# An antibody Fv against a DUF6723 family protein

The target was a DUF6723 family protein from Paraburkholderia tropica, or possibly one domain of it.

Target sequence: MKHARERLQIVDGYEVTLKVGFVSGSRYRPDMRITRSRDGRVIFPFDGCPQADAFDNHADAVKAARESAEHWINIDLSLPE

Starting antibody Fv: VH: EVQLVESGGGLVQPGGSLRLSCAASGFTFSTSSMHWVRQAPGKGLEWVGLIVISSGTTIYDPKFQDRATISADNSKNTAYLQMNSLRAEDTAVYYCARSRHNIIEYWGQGTLVTVSS VL: DIQMTQSPSSLSASVGDRVTITCRASRDSFAIHNWYQQKPGKAPKVLIYYTNRLKEGVPSRFSGSGSGTDYTLTISSLQPEDFATYYCLQSLVGPSTFGQGTKVEIK

Co-folded model of the target and the binder:
Amino acid sequence: MKHARERLQIVDGYEVTLKVGFVSGSRYRPDMRITRSRDGRVIFPFDGCPQADAFDNHADAVKAARESAEHWINIDLSLPE
Amino acid sequence: EVQLVESGGGLVQPGGSLRLSCAASGFTFSTSSMHWVRQAPGKGLEWVGLIVISSGTTIYDPKFQDRATISADNSKNTAYLQMNSLRAEDTAVYYCARSRHNIIEYWGQGTLVTVSS
Amino acid sequence: DIQMTQSPSSLSASVGDRVTITCRASRDSFAIHNWYQQKPGKAPKVLIYYTNRLKEGVPSRFSGSGSGTDYTLTISSLQPEDFATYYCLQSLVGPSTFGQGTKVEIK
Repeated sequence: MKHARERLQIVDGYEVTLKVGFVSGSRYRPDMRITRSRDGRVIFPFDGCPQADAFDNHADAVKAARESAEHWINIDLSLPE
Repeated sequence: EVQLVESGGGLVQPGGSLRLSCAASGFTFSTSSMHWVRQAPGKGLEWVGLIVISSGTTIYDPKFQDRATISADNSKNTAYLQMNSLRAEDTAVYYCARSRHNIIEYWGQGTLVTVSS
Repeated sequence: DIQMTQSPSSLSASVGDRVTITCRASRDSFAIHNWYQQKPGKAPKVLIYYTNRLKEGVPSRFSGSGSGTDYTLTISSLQPEDFATYYCLQSLVGPSTFGQGTKVEIK
């Protein structure tokens, strides 16, 4: 099954790429990558990060990914380099 | 200037334990993942495990999980590797290394552990 | 968990040759793939991260590519200082795993 990648625009200075994967049981799991534009570093995923939940539909998976991205971006903005 | 200095290597008898330290400076320790990687003489790199300093989360290669413990002391900017039930094939240079954003960028010089009777 | 099968295990080449080293992951995943160089008696150093990004200070003759299960490191014109052992590393999908290494010898 092919899954389109899409870019979410949430906060300037970060690129969020989302791929919603199909998993068993007719469920959708958002898989995302958050790249910080100034230095190209991937701030999510990271070692020990939580695995995303699976959802009954694509729209809920996208919504959860957007909320999760806002969360991790806010954390990155508050961390020392 | 970034520095990682391993210590605690040396000669150990079979069945014994190694206890290694990795003293870190020149980077923010609390936001790092600290890795242990070993290399037997003439052989390739072998990942042992890591600790995420901020959360204390550890991840091990299953080969070592039942006899290795990785820990850290944030107040001392130091990570540790304890490994028990040593055998001759555990003879290796043990490196500590620091990663951030899933890139291991900084490595120590390594410390040699020799397991021999 | 993912195994990385690196090939070749060793190679000999002349200065100026194009060298290609491959790593194959046991399955397709979203793992991070990086490349390391290690010279005798030294700690490894990162050359390429996130599949194809060149670490600052690494000569532009080094490049990386790949997707899915197949990843490559290329040296476009081999230099005497490139005599070393090269390792791929996957991370983020289970325990991190190195390939077994490729020793590059200069003829």

The site combined a surface of strands, bearing target Thr17, Lys19, Asp31 and Arg33, with loops that included Arg41, Val42, Pro45, Phe46 and Asp47. Numbering runs sequentially along each chain, without an antibody numbering scheme.

All complexes were modeled, and every binding outcome was a prediction rather than a measurement. Each round applied swaps to the baseline, the best design up to that point.

## Round 1: light-chain phenylalanine 30 to isoleucine and lysine 55 to leucine

This variant was predicted to engage the target far less strongly than the baseline did. Light-chain Phe30 had rested against target Lys19 and Asp31, its backbone hydrogen-bonded to Arg33, while light-chain Lys55 had made no steady contact. The variant could not be placed reliably. Losing the flat ring was a plausible cause, though neither swap was tested alone.

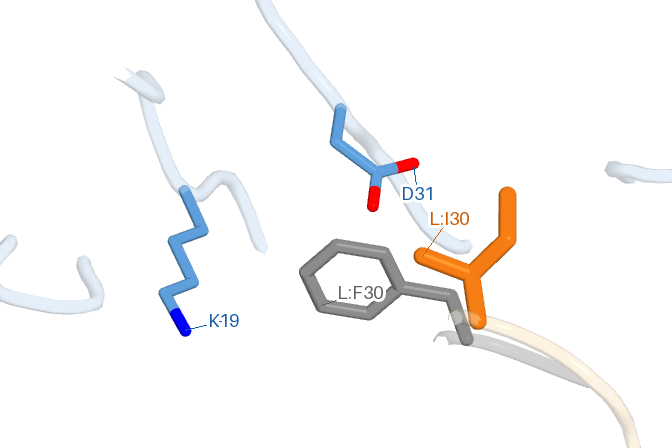
Light-chain phenylalanine 30 to isoleucine, overlaid on the earlier pose beside target Lys19 and Asp31, with the old side chain gray, the new one orange and target residues blue. In every panel, a dashed line is a polar contact in that particular model; only those that persist from model to model count as bonds in the text.

## Round 2: heavy-chain threonine 31 to tyrosine, arginine 100 to lysine, isoleucine 103 to phenylalanine and glutamate 105 to leucine

With these swaps applied, predicted binding weakened sharply, and no dependable pose emerged. Heavy-chain Thr31 had lacked a steady partner, but the other positions gathered around target Arg41: Arg100 grazed it, Ile103 lay against it and Glu105 formed a salt bridge. Leucine cannot pair with a charge, which may have contributed.

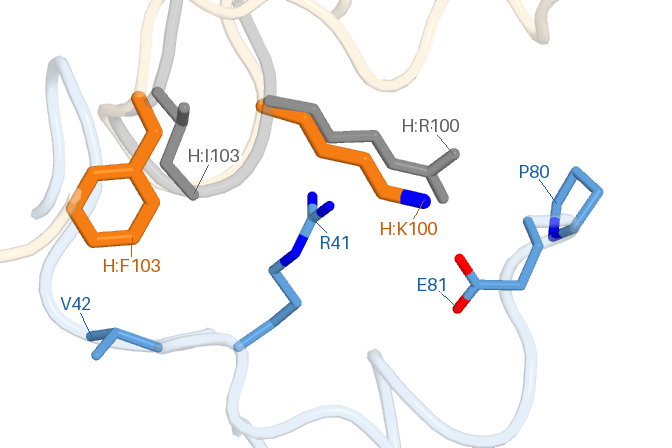
Heavy-chain arginine 100 to lysine and isoleucine 103 to phenylalanine, overlaid on the earlier pose near target Arg41, Val42, Pro80 and Glu81.

## Round 3: heavy-chain histidine 101 to serine; light-chain phenylalanine 30 to glycine, isoleucine 32 to asparagine and arginine 53 to tyrosine

The variant's modeled grip loosened greatly, leaving its position uncertain. Heavy-chain His101 had leaned on target Arg41, light-chain Ile32 had brushed Arg33, and light-chain Arg53 had met Gly40. Removing both the histidine ring and the light-chain Phe30 ring probably cost packing surface, but the blame could not be apportioned.

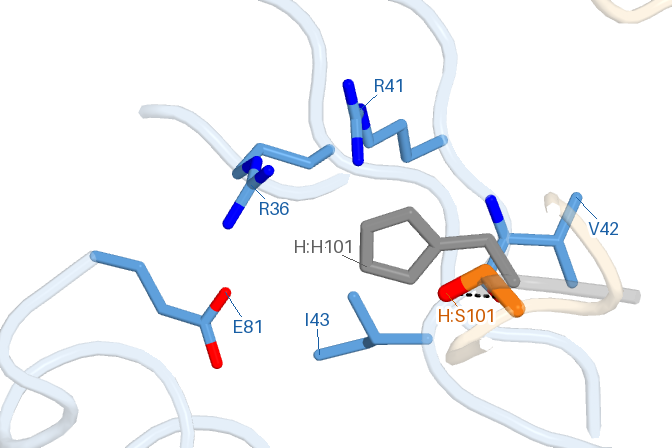
Heavy-chain histidine 101 to serine, with target Arg36, Arg41, Val42, Ile43 and Glu81.

## Round 4: heavy-chain threonine 31 to serine and asparagine 102 to arginine; light-chain arginine 53 to lysine and leucine 92 to isoleucine

This variant was computed to engage less strongly than the baseline, and its pose was unresolved. Heavy-chain Asn102 had hydrogen-bonded to the backbone of target Pro45, and light-chain Leu92 had covered Pro45 and Phe46. Replacing a short amide with a long cation was the most drastic change, although the conservative swaps could also have mattered.

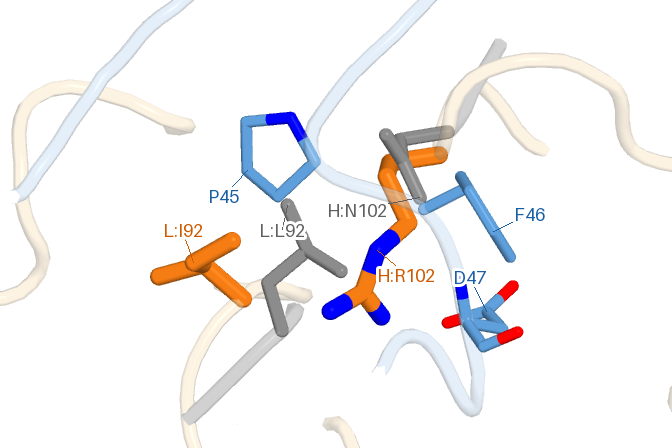
Heavy-chain asparagine 102 to arginine and light-chain leucine 92 to isoleucine, overlaid on the earlier pose beside target Pro45, Phe46 and Asp47.

## Round 5: heavy-chain histidine 101 to arginine and light-chain phenylalanine 30 to tyrosine

Once both swaps were made, expected binding fell steeply, with no trustworthy arrangement of the complex. The new arginine may have been repelled by target Arg41, which the histidine had touched. Tyrosine kept a ring but added a hydroxyl near target Lys19 and Asp31, and its own effect remained unknown.

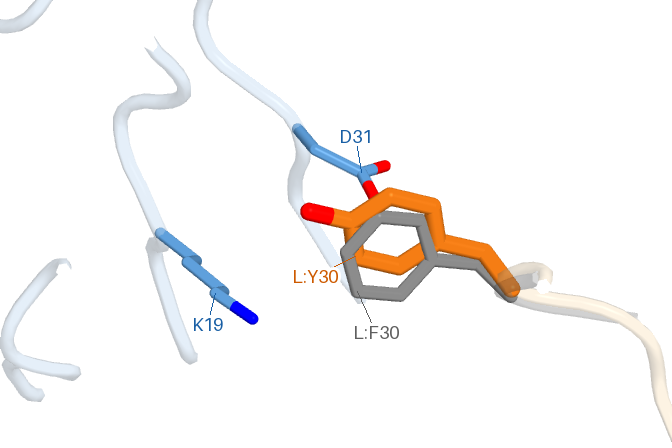
Light-chain phenylalanine 30 to tyrosine, overlaid on the earlier pose beside target Lys19 and Asp31.

## Round 6: light-chain phenylalanine 30 to lysine

The Lys30 variant's predicted hold on the target loosened drastically. The phenylalanine's contacts with target Lys19, Asp31 and Arg33 gave way to no settled pose. This lone swap showed that the position mattered in the models. Lysine might have paired with Asp31, but a flexible cation near target Lys19 and Arg33 was apparently a poor substitute for a ring.

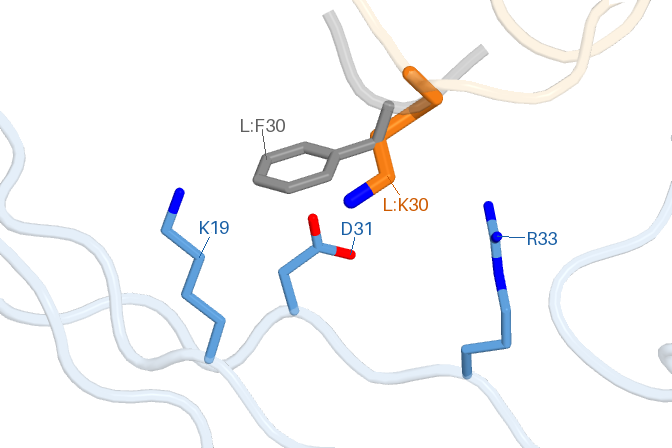
Light-chain phenylalanine 30 to lysine, overlaid on the earlier pose beside target Lys19, Asp31 and Arg33.

## Round 7: heavy-chain threonine 28 to proline and serine 33 to glycine

The Pro28/Gly33 variant bound less strongly than the baseline in the prediction and could not be positioned with confidence. Heavy-chain Ser33 had hydrogen-bonded to target Asp47, and glycine has no hydroxyl to offer a carboxylate. Heavy-chain Thr28 had no steady contact, though proline could have altered its loop.

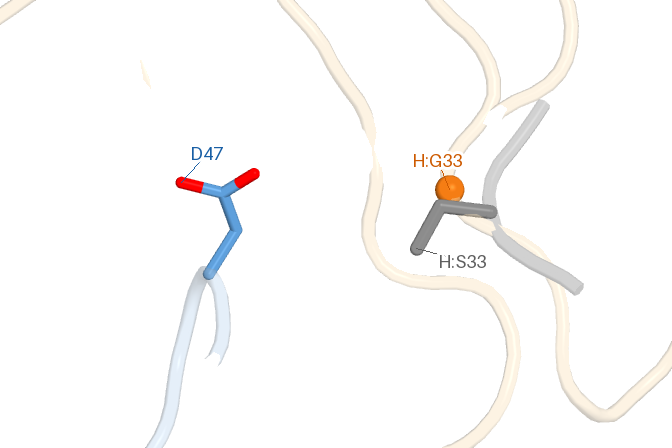
Heavy-chain serine 33 to glycine, with target Asp47.

## Round 8: heavy-chain threonine 57 to methionine and isoleucine 103 to leucine; light-chain phenylalanine 30 to tryptophan and serine 96 to tyrosine

With these swaps in place, predicted binding strengthened, and the variant became the baseline. Light-chain Trp30 kept the old contacts, spread onto target Arg5, Thr17, Leu18 and Met32, and hydrogen-bonded to Asp31. Light-chain Tyr96 lay against target Asp47 and hydrogen-bonded to it, where serine had made no steady contact. Heavy-chain Met57 reached target Asp47 and Gly48, whereas threonine had only skimmed Gly48.

Against this, heavy-chain Leu103 scarcely met target Arg41, and light-chain Leu92 lost target Phe46. The added reach of larger side chains probably outweighed these losses, but no single swap could claim the gain.

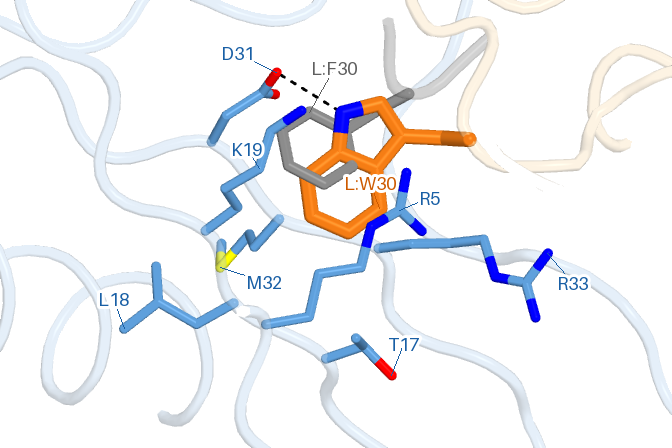
Light-chain phenylalanine 30 to tryptophan, with the old binder overlaid on the new pose beside target Arg5, Thr17, Leu18, Lys19, Asp31, Met32 and Arg33.

## Round 9: heavy-chain leucine 103 to isoleucine

The computed grip of the Ile103 variant tightened, making it the baseline. The contacts did not explain why: both isomers only grazed target Arg41, and light-chain Tyr50 lost its packing against target Gly40. The restored isoleucine, branched nearer the backbone, may have suited the binder's own loop better.

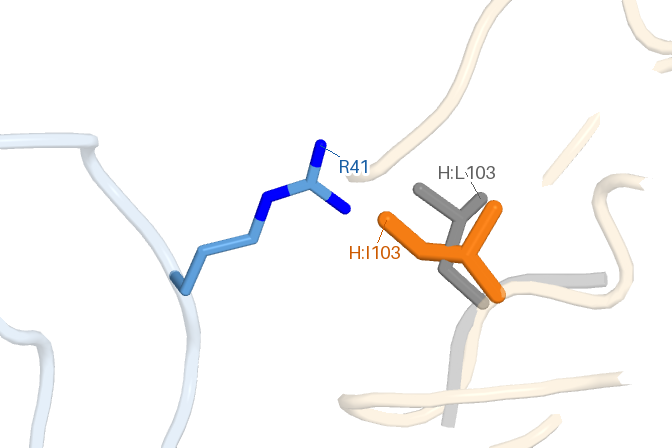
Heavy-chain leucine 103 to isoleucine, with target Arg41.

## Round 10: light-chain isoleucine 32 to valine and arginine 53 to glycine

This variant was predicted to engage far more weakly than the baseline. Light-chain Ile32 had by now settled against target Val42 and Pro45, and light-chain Arg53 had brushed Asp39 and Gly40. Neither smaller replacement kept a steady contact, and the heavy chain rearranged around target Asp47. Valine was perhaps too short for the nonpolar patch, though its effect was not separated from glycine's.

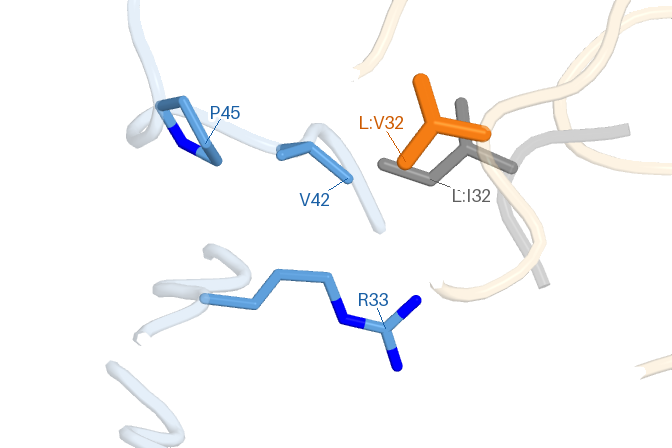
Light-chain isoleucine 32 to valine, with target Arg33, Val42 and Pro45.

## Round 11: light-chain tryptophan 30 to phenylalanine and leucine 92 to glycine

When these swaps were applied, modeled binding weakened. Light-chain Phe30 kept most of the tryptophan's footprint but lost target Arg5 and the hydrogen bond to Asp31. Light-chain Gly92 only skirted target Pro45, where leucine had made solid contact, and light-chain Tyr96 lost its packing against target Asp47. Either reduction in size could have been responsible.

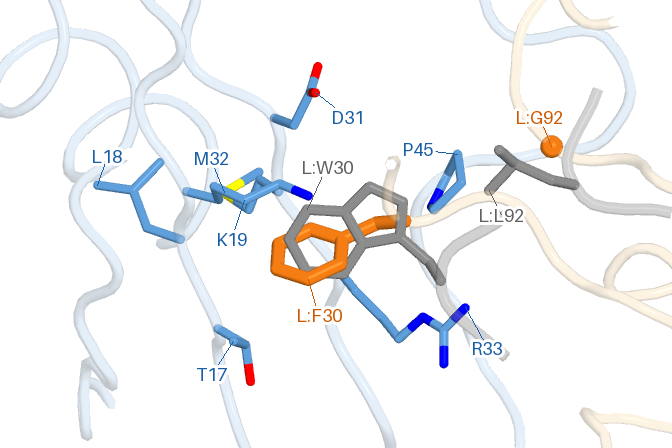
Light-chain tryptophan 30 to phenylalanine and leucine 92 to glycine, with target Thr17, Leu18, Lys19, Asp31, Met32, Arg33 and Pro45.

## Round 12: heavy-chain asparagine 102 to leucine

The expected grip of the Leu102 variant loosened severely. Asparagine had only lightly touched target Val42, Pro45 and Phe46, yet with leucine the pose shifted, bringing the new side chain against target His71. Light-chain Asp28 lost its salt bridges to target Arg5 and Lys19, and light-chain Trp30 its hydrogen bond to target Asp31. Together with round 4, this suggested that a compact polar residue here helped keep the binder in register.

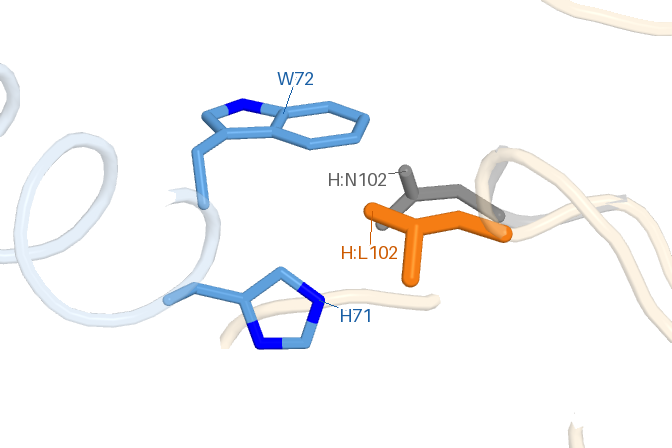
Heavy-chain asparagine 102 to leucine, with the old binder overlaid on the new pose beside target His71 and Trp72.

## Round 13: heavy-chain leucine 50 to lysine and light-chain tryptophan 30 to threonine

The Lys50/Thr30 variant engaged much less strongly than the baseline in the models, with no credible pose. Heavy-chain Leu50 had lain against target Asp47, so lysine offered a possible salt bridge, but no benefit appeared. Threonine was probably too small to cover the strands as tryptophan had, although either swap could have done the damage.

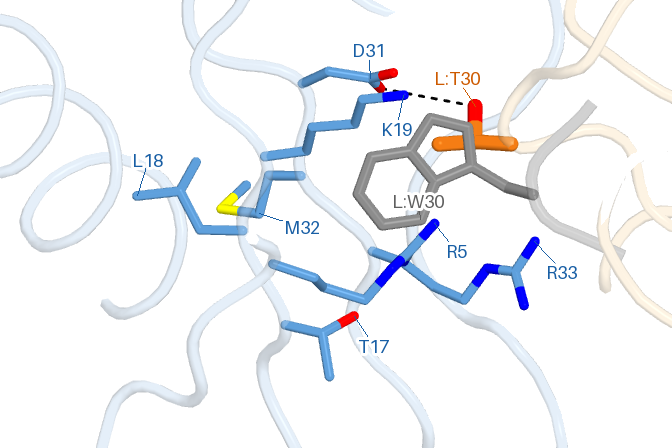
Light-chain tryptophan 30 to threonine, with target Arg5, Thr17, Leu18, Lys19, Asp31, Met32 and Arg33.

## Round 14: light-chain alanine 31 to serine

With serine in place, predicted binding weakened. Both side chains merely brushed target Arg33, so the local contacts gave no explanation. Farther off, heavy-chain Ser99 gained a hydrogen bond to target Asp47 as Ser33 lost one, and heavy-chain Leu50 and Val52 lost their packing there, hinting at an indirect effect.

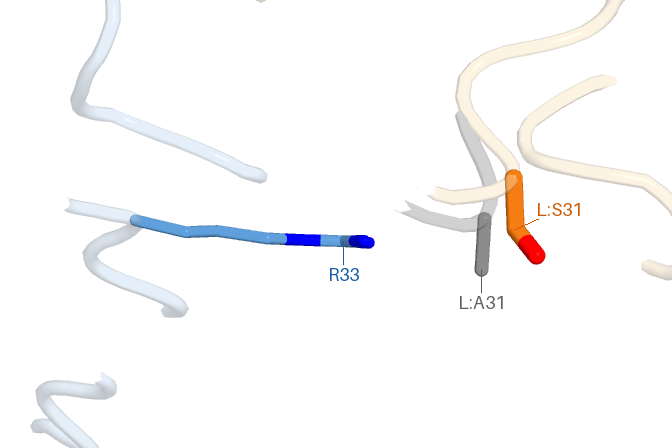
Light-chain alanine 31 to serine, with target Arg33.

## Round 15: light-chain aspartate 28 to tryptophan

The Trp28 variant's computed hold loosened greatly, and no reliable pose remained. The aspartate had formed salt bridges with target Arg5 and Lys19, which a bulky neutral ring could not replace. This basic edge of the site appeared to call for a negative charge.

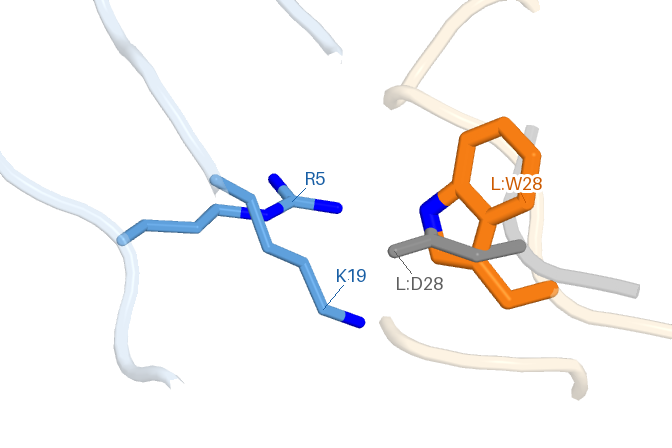
Light-chain aspartate 28 to tryptophan, overlaid on the earlier pose beside target Arg5 and Lys19.

## Round 16: light-chain tryptophan 30 to phenylalanine and leucine 92 to phenylalanine

This variant was predicted to engage the target more strongly than the baseline, and both swaps were kept. Light-chain Phe30 gave up target Arg5, Leu18, Met32 and the hydrogen bond to Asp31, but still covered Thr17, Lys19, Asp31 and Arg33. Light-chain Phe92 retained the leucine's contact with target Pro45 and also reached Asp31. Heavy-chain Met57 moved from target Gly48 to Phe46.

The round 11 variant differed only in having glycine at light-chain 92, so the ring accounted for the gap between those two designs, probably by bridging strand and loop. Whether the swap at light-chain 30 itself helped remained open.

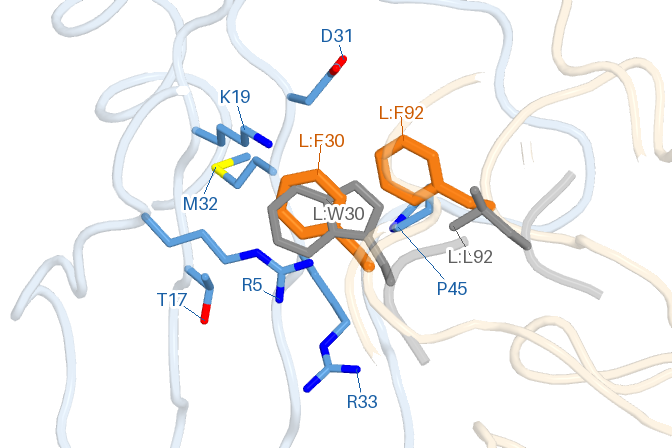
Light-chain tryptophan 30 to phenylalanine and leucine 92 to phenylalanine, with target Arg5, Thr17, Lys19, Asp31, Met32, Arg33 and Pro45.

## The resulting design

The round 16 design was the best overall, with a confidently modeled interface and far stronger predicted binding than the start. Its net swaps were heavy-chain threonine 57 to methionine, light-chain leucine 92 to phenylalanine and light-chain serine 96 to tyrosine.

Final sequences: VH: EVQLVESGGGLVQPGGSLRLSCAASGFTFSTSSMHWVRQAPGKGLEWVGLIVISSGMTIYDPKFQDRATISADNSKNTAYLQMNSLRAEDTAVYYCARSRHNIIEYWGQGTLVTVSS VL: DIQMTQSPSSLSASVGDRVTITCRASRDSFAIHNWYQQKPGKAPKVLIYYTNRLKEGVPSRFSGSGSGTDYTLTISSLQPEDFATYYCLQSFVGPYTFGQGTKVEIK

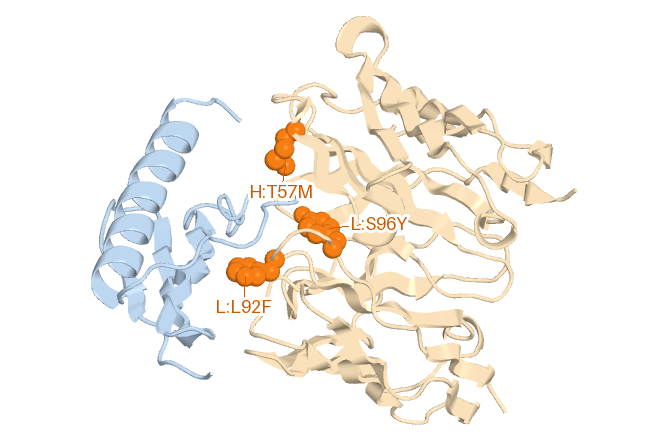
The whole final complex, with the target pale blue, the binder pale orange and side chains differing from the start as orange spheres.

## What the target wanted from a binder

On the strands, the predictions favored phenylalanine or tryptophan at light-chain 30, with light-chain Asp28 pairing with target Arg5 and Lys19. Around target Pro45 they favored substantial nonpolar side chains: light-chain Phe92 and, less certainly, Ile32.

The target's loops drew polar partners in the best model. Heavy-chain Ser33 and Ser99 hydrogen-bonded to target Asp47, heavy-chain Asn102 to the Pro45 backbone, and light-chain Tyr96 to the Gly48 backbone. Heavy-chain His101 and light-chain Tyr50 lay against target Arg41 and bonded to the Val42 backbone, while heavy-chain Arg100 paired with target Glu81. Heavy-chain Met57 added nonpolar cover at target Phe46, though it and light-chain Tyr96 were never tested alone.

Single swaps gave the clearest warnings. The predictions disfavored lysine at light-chain 30, tryptophan at light-chain 28, serine at light-chain 31, and leucine at heavy-chain 102 or 103. More tentatively, they favored avoiding small replacements wherever a ring or branched side chain already covered the target.